Designing a minibinder against a nuclease-like protein from Rhodobacterales

Target sequence: MPRRQGIHPGKPGQRVPSMKRFLIPVLLAVAVLSWLRDGGAPHGQATAMSRDNTISGRVARVTDGDTFTLSGQRRPIRVWGLDAPEWNQRGGAAATRALRDLIAGRQLTCRVRDIDRYDRIVGQCFLPDGTDITAWMIRKGVAREYCRFSGGYYGTCGRN

Starting binder, 63 residues: MPPYYYYDEDGNLQKSPEYMRKRYFELMAAPDTPENRAALRELAEDYYRQKGLPPEEAEKVLQ

Here is the predicted structure of the unmutated complex.
Amino acid sequence: MPRRQGIHPGKPGQRVPSMKRFLIPVLLAVAVLSWLRDGGAPHGQATAMSRDNTISGRVARVTDGDTFTLSGQRRPIRVWGLDAPEWNQRGGAAATRALRDLIAGRQLTCRVRDIDRYDRIVGQCFLPDGTDITAWMIRKGVAREYCRFSGGYYGTCGRN
Amino acid sequence: MPPYYYYDEDGNLQKSPEYMRKRYFELMAAPDTPENRAALRELAEDYYRQKGLPPEEAEKVLQ
């Protein structure tokens, strides 16, 4: 009746007799499985809990270097963290042109950072390729970081 | 060059940034008359409306 010889040593390959060899792979496998089960979640599955603060749309009009409107949005969007010259000030035309050339007619996705005391949407906005338009305008040299609002997010607030 | 005017999504005629800037410098070069000062204020008010700012504060941009 007892068929004990040789039956179970080969059972499910994971029973290699050398415990030392298996302890190392087992620990790696657990880490990998844990990574796959949690990390196997879709990439952006960090179910974007802040996505309700997001608005998207095609740019309908650029007012100046820090203000524009999306199609279907009555409120203008004030670009978050950006300090652009006014339309009638030195550099205003260049800032307006740069923003229009970057975003006019394009689809944007904006995170709503604030609704200011004038009821404007203060948005951190991105092109489809992930370009942060505030960062781009600062790097282009046509506008500066608005440090009071950005808190130094773009890394240019230490400059005198 | 973008046009000087456009229709917004509500069908209202709006001044473009290019028109408003051109008009600003025309008025600044014009004689300093009550009529030209009023035209400057009105232009600044239109600019503030387009930014979503209160038109009654628009004179700040003319300083």
């Amino acid at each position: 009746m007892p068929r004990r010889q040789g039956i179970h040593p080969g059972k499910p390959g994971q029973r290699v007799p050398s415990m030392k060899r298996f302890l190392i792979p087992v620990l790696l496998a657990v880490a990998v499985l844990s990574w796959l089960r949690d990390g196997g979640a879709p990439h952006g599955q960090a179910t974007a809990m802040s996505r309700d603060n997001t608005i998207s749309g095609r740019v309908a009009r650029v007012t100046d270097g820090d203000t524009f409107t999306l199609s279907g949005q009555r409120r203008p969007i004030r670009v978050w963290g950006l300090d652009a010259p006014e339309w009638n000030q030195r550099g205003g035309a260049a800032a307006t042109r740069a923003l229009r050339d970057l975003i006019a007619g394009r689809q944007l996705t904006c995170r709503v950072r604030d609704i200011d005391r004038y009821d404007r949407i203060v948005g951190q906005c991105f092109l489809p390729d992930g370009t942060d338009i505030t960062a781009w305008m600062i790097r282009k040299g046509v506008a500066r970081e608005y440090c009071r609002f950005s808190g130094g997010y773009y890394g240019t607030c230490g400059r005198n | 060059m973008p046009p000087y005017y456009y229709y917004d999504e509500d069908g209202n005629l709006q001044k473009s940034p290019e028109y408003m800037r051109k008009r600003y410098f025309e008025l600044m070069a014009a004689p300093d008359t009550p009529e030209n000062r009023a035209a400057l204020r009105e232009l600044a008010e239109d600019y503030y409306r387009q930014k979503g700012l209160p038109p009654e504060e628009a004179e700040k941009v003319l300083q």

The target is a nuclease-like protein from Rhodobacterales, and the sequence shown may be one domain of it. All structures here are computer models, and every outcome is a prediction drawn from them rather than a measurement.

The site includes a target loop bearing Glu86, Trp87 and Asn88, followed by a helix with Gly92, Ala93, Thr96 and Arg100. Nearby lie Thr63, Thr67 and the acidic pair Asp64 and Asp66, with Tyr118 and Arg120 toward one edge and Arg61 and Ser71 toward another. The starting binder meets this surface with three helices, a strand and connecting loops. Each trial mutates the running best, which at first is the starting design.

Trial 1. Binder Tyr24 to Glu, in the first helix, has a negative predicted effect. The tyrosine lies against target Trp87 and Asn88, whereas the glutamate variant cannot be placed reliably on the target. A small, charged carboxylate is probably a poor substitute for a broad ring beside tryptophan.

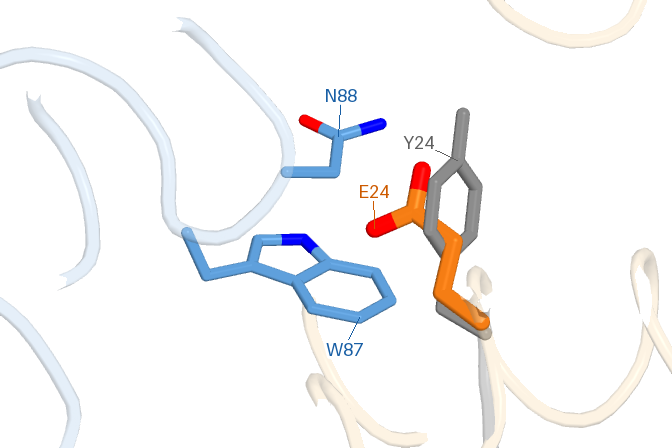
Tyr24 to Glu beside target Trp87 and Asn88, with the old side chain in gray, the new one in orange and the target's residues in blue. The close-ups each come from a single predicted structure, whose polar contacts are dashed; the discussion ignores those that don't recur across predictions.

Trial 2. Binder Tyr24 to Leu also ranks lower, and again no convincing complex emerges. Leucine is hydrophobic, but it is shorter and lacks both the flat ring and the hydroxyl. Together, the two substitutions suggest that the surface of target Trp87 and Asn88 suits tyrosine's size and shape, and that nonpolar character alone is insufficient.

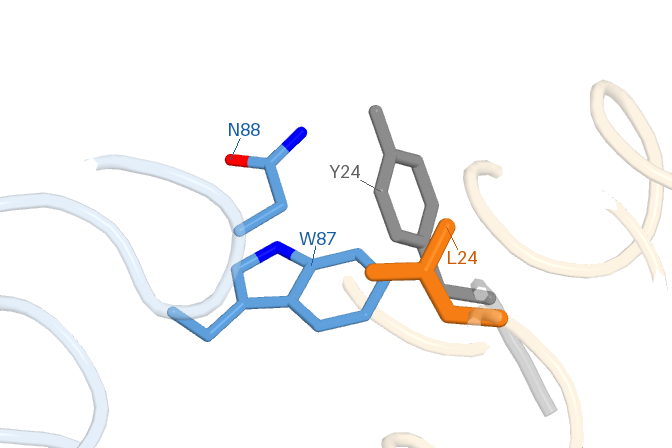
Tyr24 to Leu near target Trp87 and Asn88.

Trial 3. Binder Gln50 to Asn, in the second helix, gives a far better predicted binder. The glutamine only grazes target Arg61, Thr63 and Pro76, while the asparagine residue hydrogen-bonds to Thr63 through its backbone. The binder also repositions. Its Asp8 forms a salt bridge with target Arg61, and its Glu9 leaves target Ser71 for Arg58 and the backbone of Ala60, while its Tyr6 loses a hydrogen bond to Arg61. The shorter side chain may let the helix settle more favorably, though the gain cannot be assigned to one bond. Asn50 joins the running best.

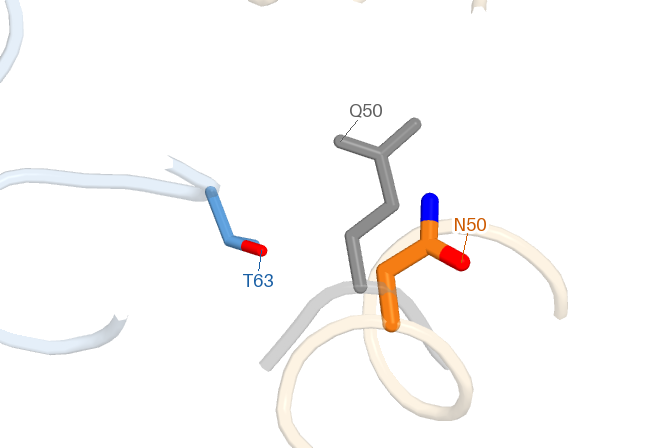
Gln50 to Asn next to target Thr63.

Trial 4. With binder Pro17 to Tyr, in the first helix, the predicted effect is strongly positive. In the running best, the proline rests against target Thr96. The tyrosine keeps that contact, extends to Asp64, Trp87 and Ala93, and hydrogen-bonds to the backbone of Gly92 and Ala93. It appears to fill space that proline cannot reach, combining a large packing surface with a polar tip. The binder moves again, restoring the contacts of its Glu9 with target Ser71 and Gly72 and giving up those its Asp8 and Glu9 gained in trial 3. Tyr17 is carried forward.

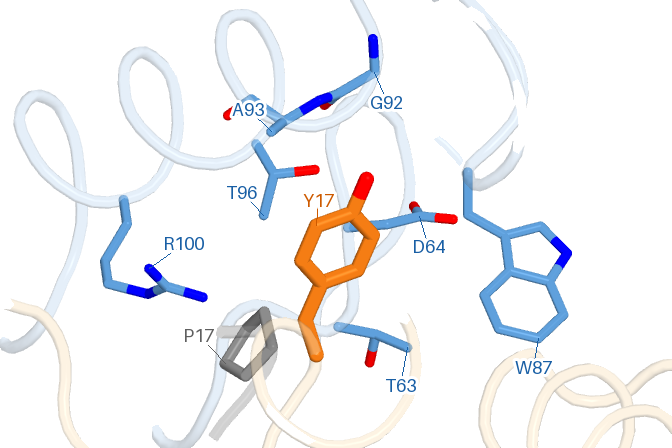
Pro17 to Tyr among target Asp64, Trp87, Gly92, Ala93 and Thr96.

Trial 5. Binder Ala44 to Trp, Lys51 to Asn and Leu53 to Trp together rank far lower, with no dependable binding arrangement. Before the change, Ala44 in the second helix just brushes target Trp87. Lys51, on the same helix, forms salt bridges with target Asp64 and Asp66 and a hydrogen bond with Thr67, and Leu53 in the following loop leans on target Tyr118 and Arg120. Either the lost charge or crowding by the tryptophans could be responsible, and this trial cannot separate them.

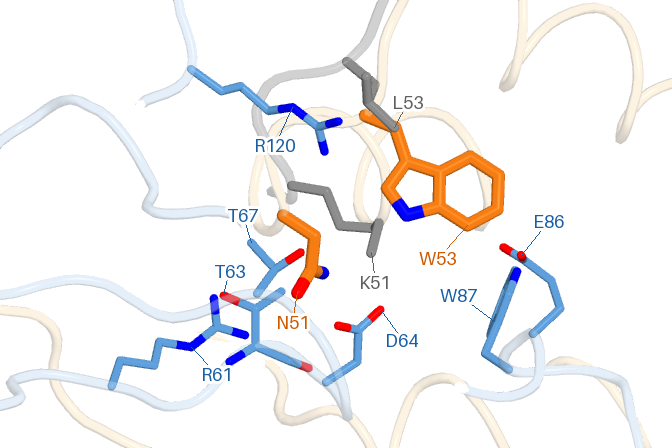
Lys51 to Asn and Leu53 to Trp, with target residues including Asp64, Thr67, Trp87 and Arg120.

Trial 6. Binder Tyr24 to Glu, now tested alongside Asn50 and Tyr17, is predicted to be severely damaging. The tyrosine still covers target Trp87 and Asn88 in the running best, and without it the modelled complex is again uncertain. The new contacts of Tyr17 apparently cannot stand in for this ring.

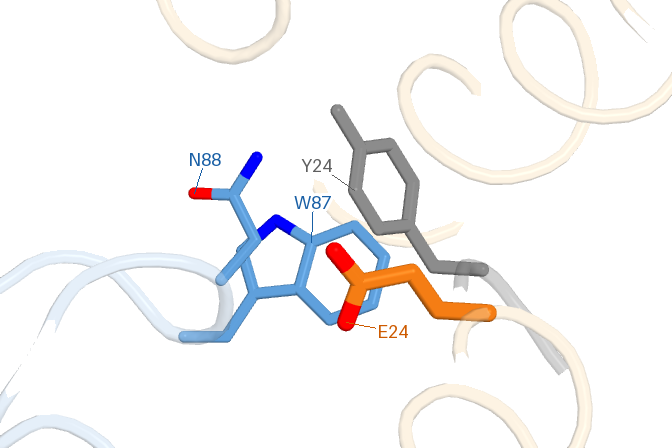
Tyr24 to Glu alongside target Trp87 and Asn88.

Trial 7. Binder Gly52 to Ala, in the loop after the second helix, makes a much poorer predicted binder. The glycine has only glancing contact with target Pro76, Tyr118 and Arg120, yet adding a methyl group leaves the binder without a well-defined position. Glycine can adopt backbone angles that are unfavorable for alanine, so it may permit the turn that positions its neighbors Lys51 and Leu53. There may also simply be no room for a side chain.

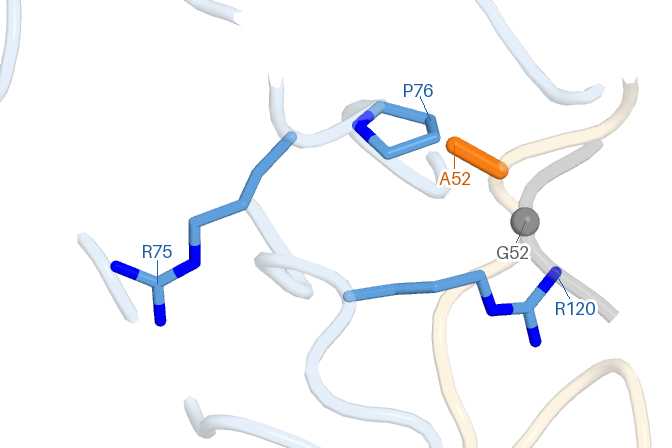
Gly52 to Ala near target Arg75, Pro76 and Arg120.

Trial 8. For binder Lys60 to Val, in the third helix, the predicted effect is strongly negative. The lysine makes marginal contact with target Glu86, and the valine has no consistent partner, although binder Glu57 gains a hydrogen bond to target Tyr118. These contacts do not explain so large a drop. Weaker attraction to an acidic region and valine's low preference for helices are both possible causes.

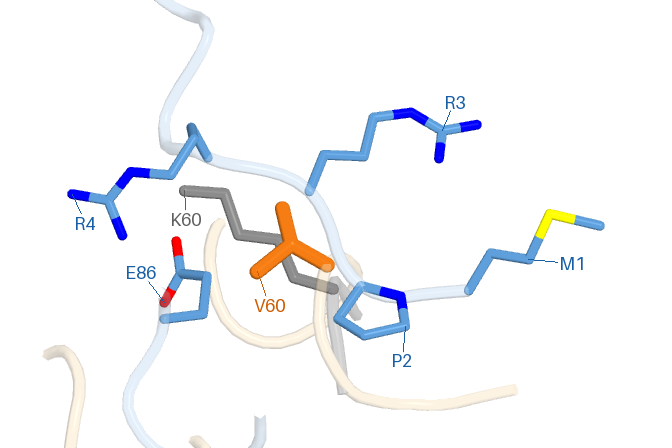
Lys60 to Val, with target Glu86 and residues Met1 to Arg4.

Trial 9. Binder Asp46 to Glu, Glu57 to Tyr and Val61 to Phe are together predicted to be advantageous. Position 46, in the second helix, has no lasting target contact with either residue. In the third helix, position 57 only skims target Tyr118, and position 61 sits against target Trp87 and Asn88, both before and after. Binder Lys51 gains a backbone hydrogen bond to target Arg120. The larger phenylalanine may cover Trp87 better, but no mutation can be credited individually. All three enter the running best.

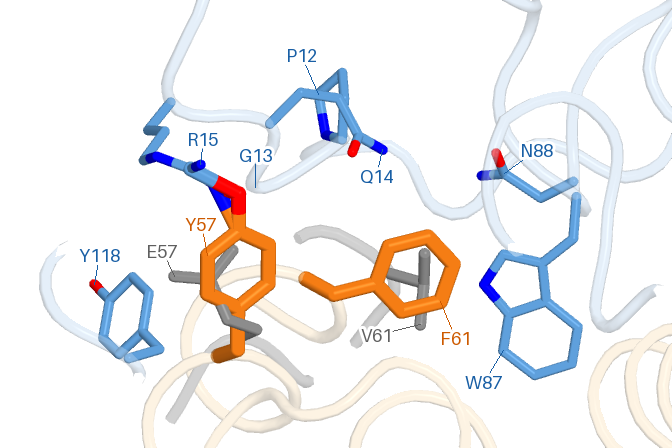
Val61 to Phe and Glu57 to Tyr, with target residues including Trp87, Asn88 and Tyr118.

Trial 10. Binder Phe61 to Met is predicted to be tolerated, ranking about level with the running best. Methionine keeps the contact with target Trp87 and Asn88. Binder Arg21 and Tyr24 gain hydrogen bonds to the target's Gln89 backbone and Asn88, respectively, while binder Lys51 loses its bond to Arg120. A sizable nonpolar side chain seems sufficient here, with or without a ring. Phe61 stays.

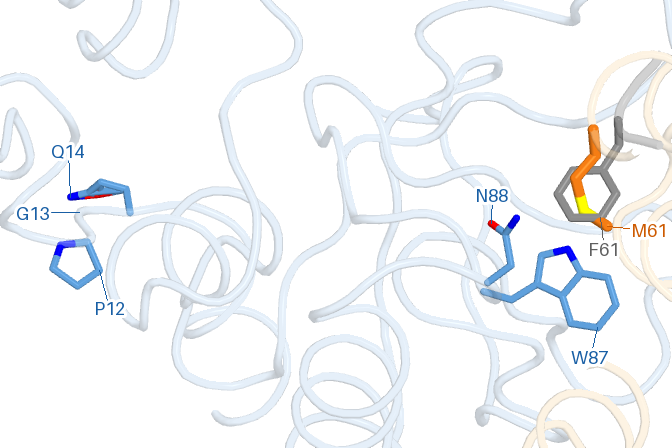
Phe61 to Met beside target Trp87 and Asn88.

Trial 11. Binder Leu43 to Val, in the second helix, ranks lower. Both residues touch target Trp87. Binder Tyr24 gains a hydrogen bond to target Asn88, but binder Lys51 no longer lies against target Thr67. Valine is shorter and branches close to the backbone, so it may fit the tryptophan less snugly or support the helix less well.

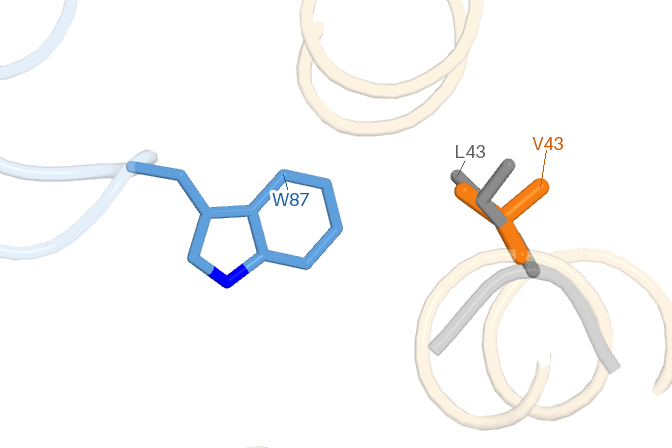
Leu43 to Val next to target Trp87.

Trial 12. Combining binder Met20 to Ala, Phe25 to Tyr and Leu53 to Ala yields a far poorer predicted binder. In the first helix, Ala20 contacts target Trp87, which methionine hardly reached, and Tyr25 trades phenylalanine's packing against target Asn88 for a hydrogen bond to its backbone. Ala53 gives up leucine's contact with target Tyr118 and scarcely reaches Arg120. The binder slides, and its Glu9 exchanges target Ser71 and Gly72 for Ala60. Lost nonpolar bulk is a plausible cause, though the mutations' separate effects are unknown.

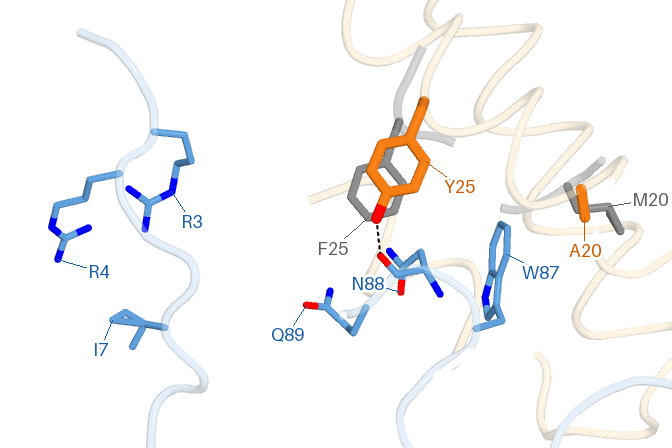
Phe25 to Tyr and Met20 to Ala, with target residues including Trp87, Asn88 and Gln89.

Trial 13. The predicted effect of binder Arg21 to Lys, in the first helix, is negative. Arginine hydrogen-bonds to the backbone of target Trp87 and lies across Ala93. Lysine keeps that bond and adds one to the Gln89 backbone, but loses the Ala93 contact. The binder shifts as well, and its Lys51 loses the backbone bond to target Arg120. Since the charge is unchanged, arginine's reach and flat guanidinium group probably matter.

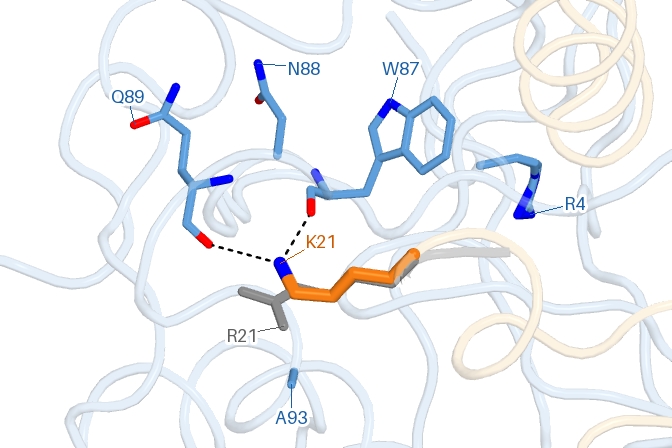
Arg21 to Lys among target Trp87, Asn88, Gln89 and Ala93.

Trial 14. Binder Tyr17 to Glu, Leu43 to Phe and Phe61 to Tyr rank far lower as a set, and the variant finds no credible placement. All three original residues contact target Trp87. Glutamate at 17 is a likely contributor, because it removes the ring introduced in trial 4 and would bring negative charge near target Asp64. The other two mutations may share the blame.

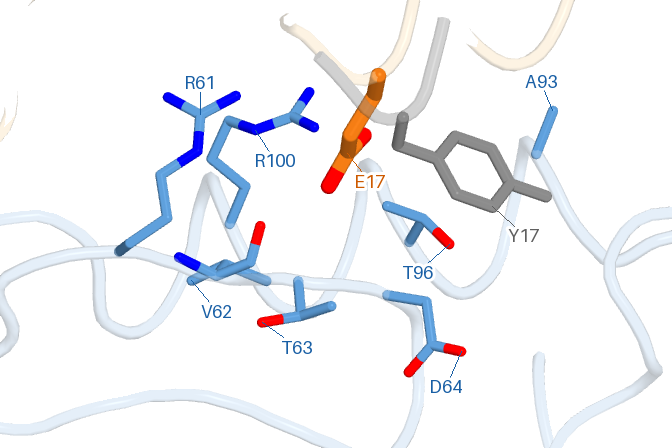
Tyr17 to Glu, with target residues including Thr63, Asp64, Ala93 and Thr96.

Trial 15. Binder Lys51 to Asn, on its own, is predicted to be highly damaging, and the complex can no longer be modelled with confidence. Lysine's long chain runs along target Asp64 and Thr67, and its positive tip pairs with Asp64 and Asp66, despite the like charge of nearby Arg120. Short, neutral asparagine cannot make those salt bridges. This mutation alone could therefore account for the result of trial 5.

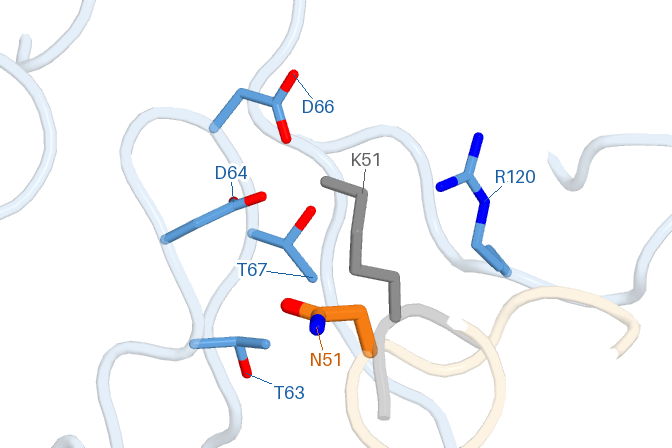
Lys51 to Asn near target Asp64, Asp66, Thr67 and Arg120.

Trial 16. Binder Leu43 to Phe, Ala44 to Gly and Leu53 to Thr have a large negative predicted effect. Phe43 still meets target Trp87 and Thr53 still meets Tyr118 and Arg120, while Gly44 loses alanine's faint contact with Trp87. The binder resettles, with its Tyr6 leaving target Arg61, its Glu9 moving toward Arg58 and its Asp10 taking over at Ser71. The contacts single out no cause, although glycine may loosen the second helix and threonine offers less nonpolar surface than leucine.

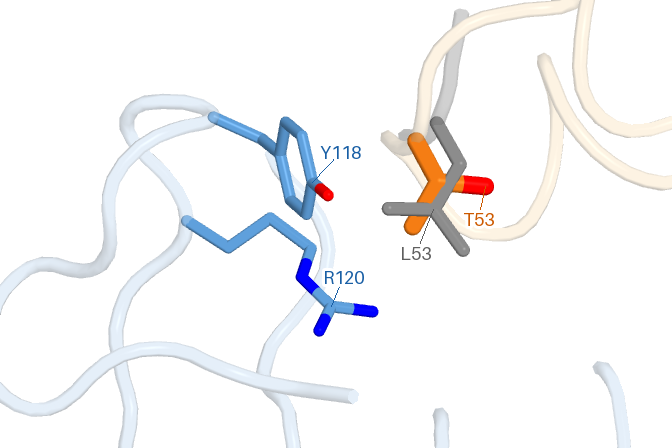
Leu53 to Thr beside target Tyr118 and Arg120.

Trial 17. Binder Lys51 to Glu ranks far below the running best and gives no trustworthy complex. The mutation replaces the partner of target Asp64 and Asp66 with a charge they would repel, and any attraction to target Arg120 apparently fails to compensate. The neutral and acidic replacements both point to a need for positive charge here.

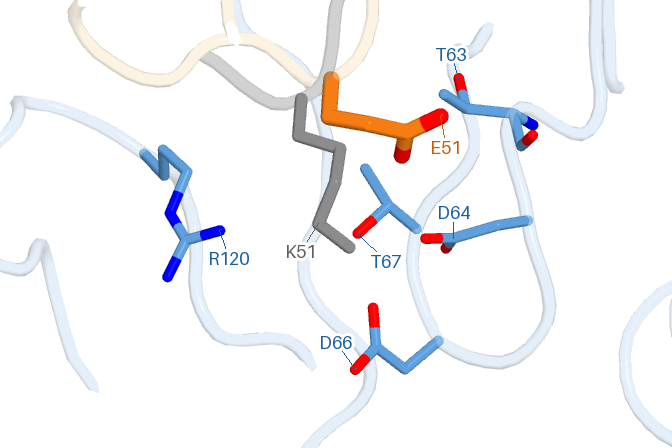
Lys51 to Glu near target Asp64, Asp66, Thr67 and Arg120.

The best design overall comes from trial 9. It carries Pro17 to Tyr, Asp46 to Glu, Gln50 to Asn, Glu57 to Tyr and Val61 to Phe. It is a far better predicted binder than the starting design, and its interface is modelled with confidence.

Final sequence: MPPYYYYDEDGNLQKSYEYMRKRYFELMAAPDTPENRAALRELAEEYYRNKGLPPEYAEKFLQ

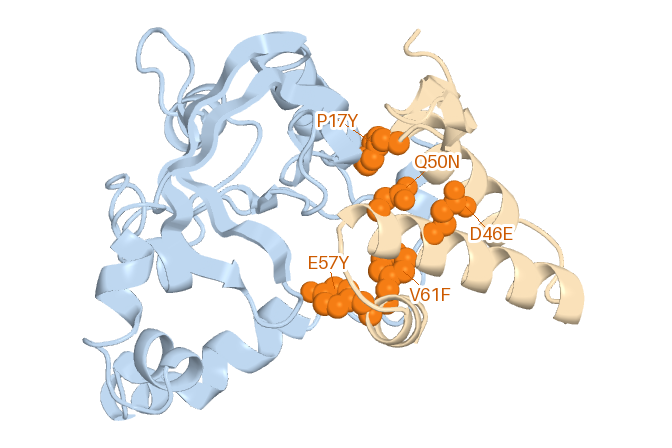
The final complex, with the target in pale blue, the binder in pale orange and the side chains that differ from the start as orange spheres.

The predictions favor a binder that surrounds target Trp87 and its neighbors with well-fitting side chains. That means tyrosine at binder position 17, reaching the Gly92 and Ala93 backbone, along with tyrosine at 24, arginine at 21, leucine at 43, and phenylalanine or methionine at 61. They also favor lysine at 51 for target Asp64 and Asp66, flanked by asparagine at 50 and glycine at 52. Leu53 covers target Tyr118 and Arg120, though it was only changed in combinations. Binder Tyr47 and Tyr48 add hydrogen bonds to target Asp64 and Glu86, respectively, and binder Glu18 pairs with target Arg100, but these positions remain untested.

The predictions argue against removing the ring at 24, neutralizing or reversing the charge at 51, and shortening the side chains at 21 or 43. They also caution against treating Gly52 and Lys60 as free positions, since changing either carries a large predicted cost despite its slight contact with the target.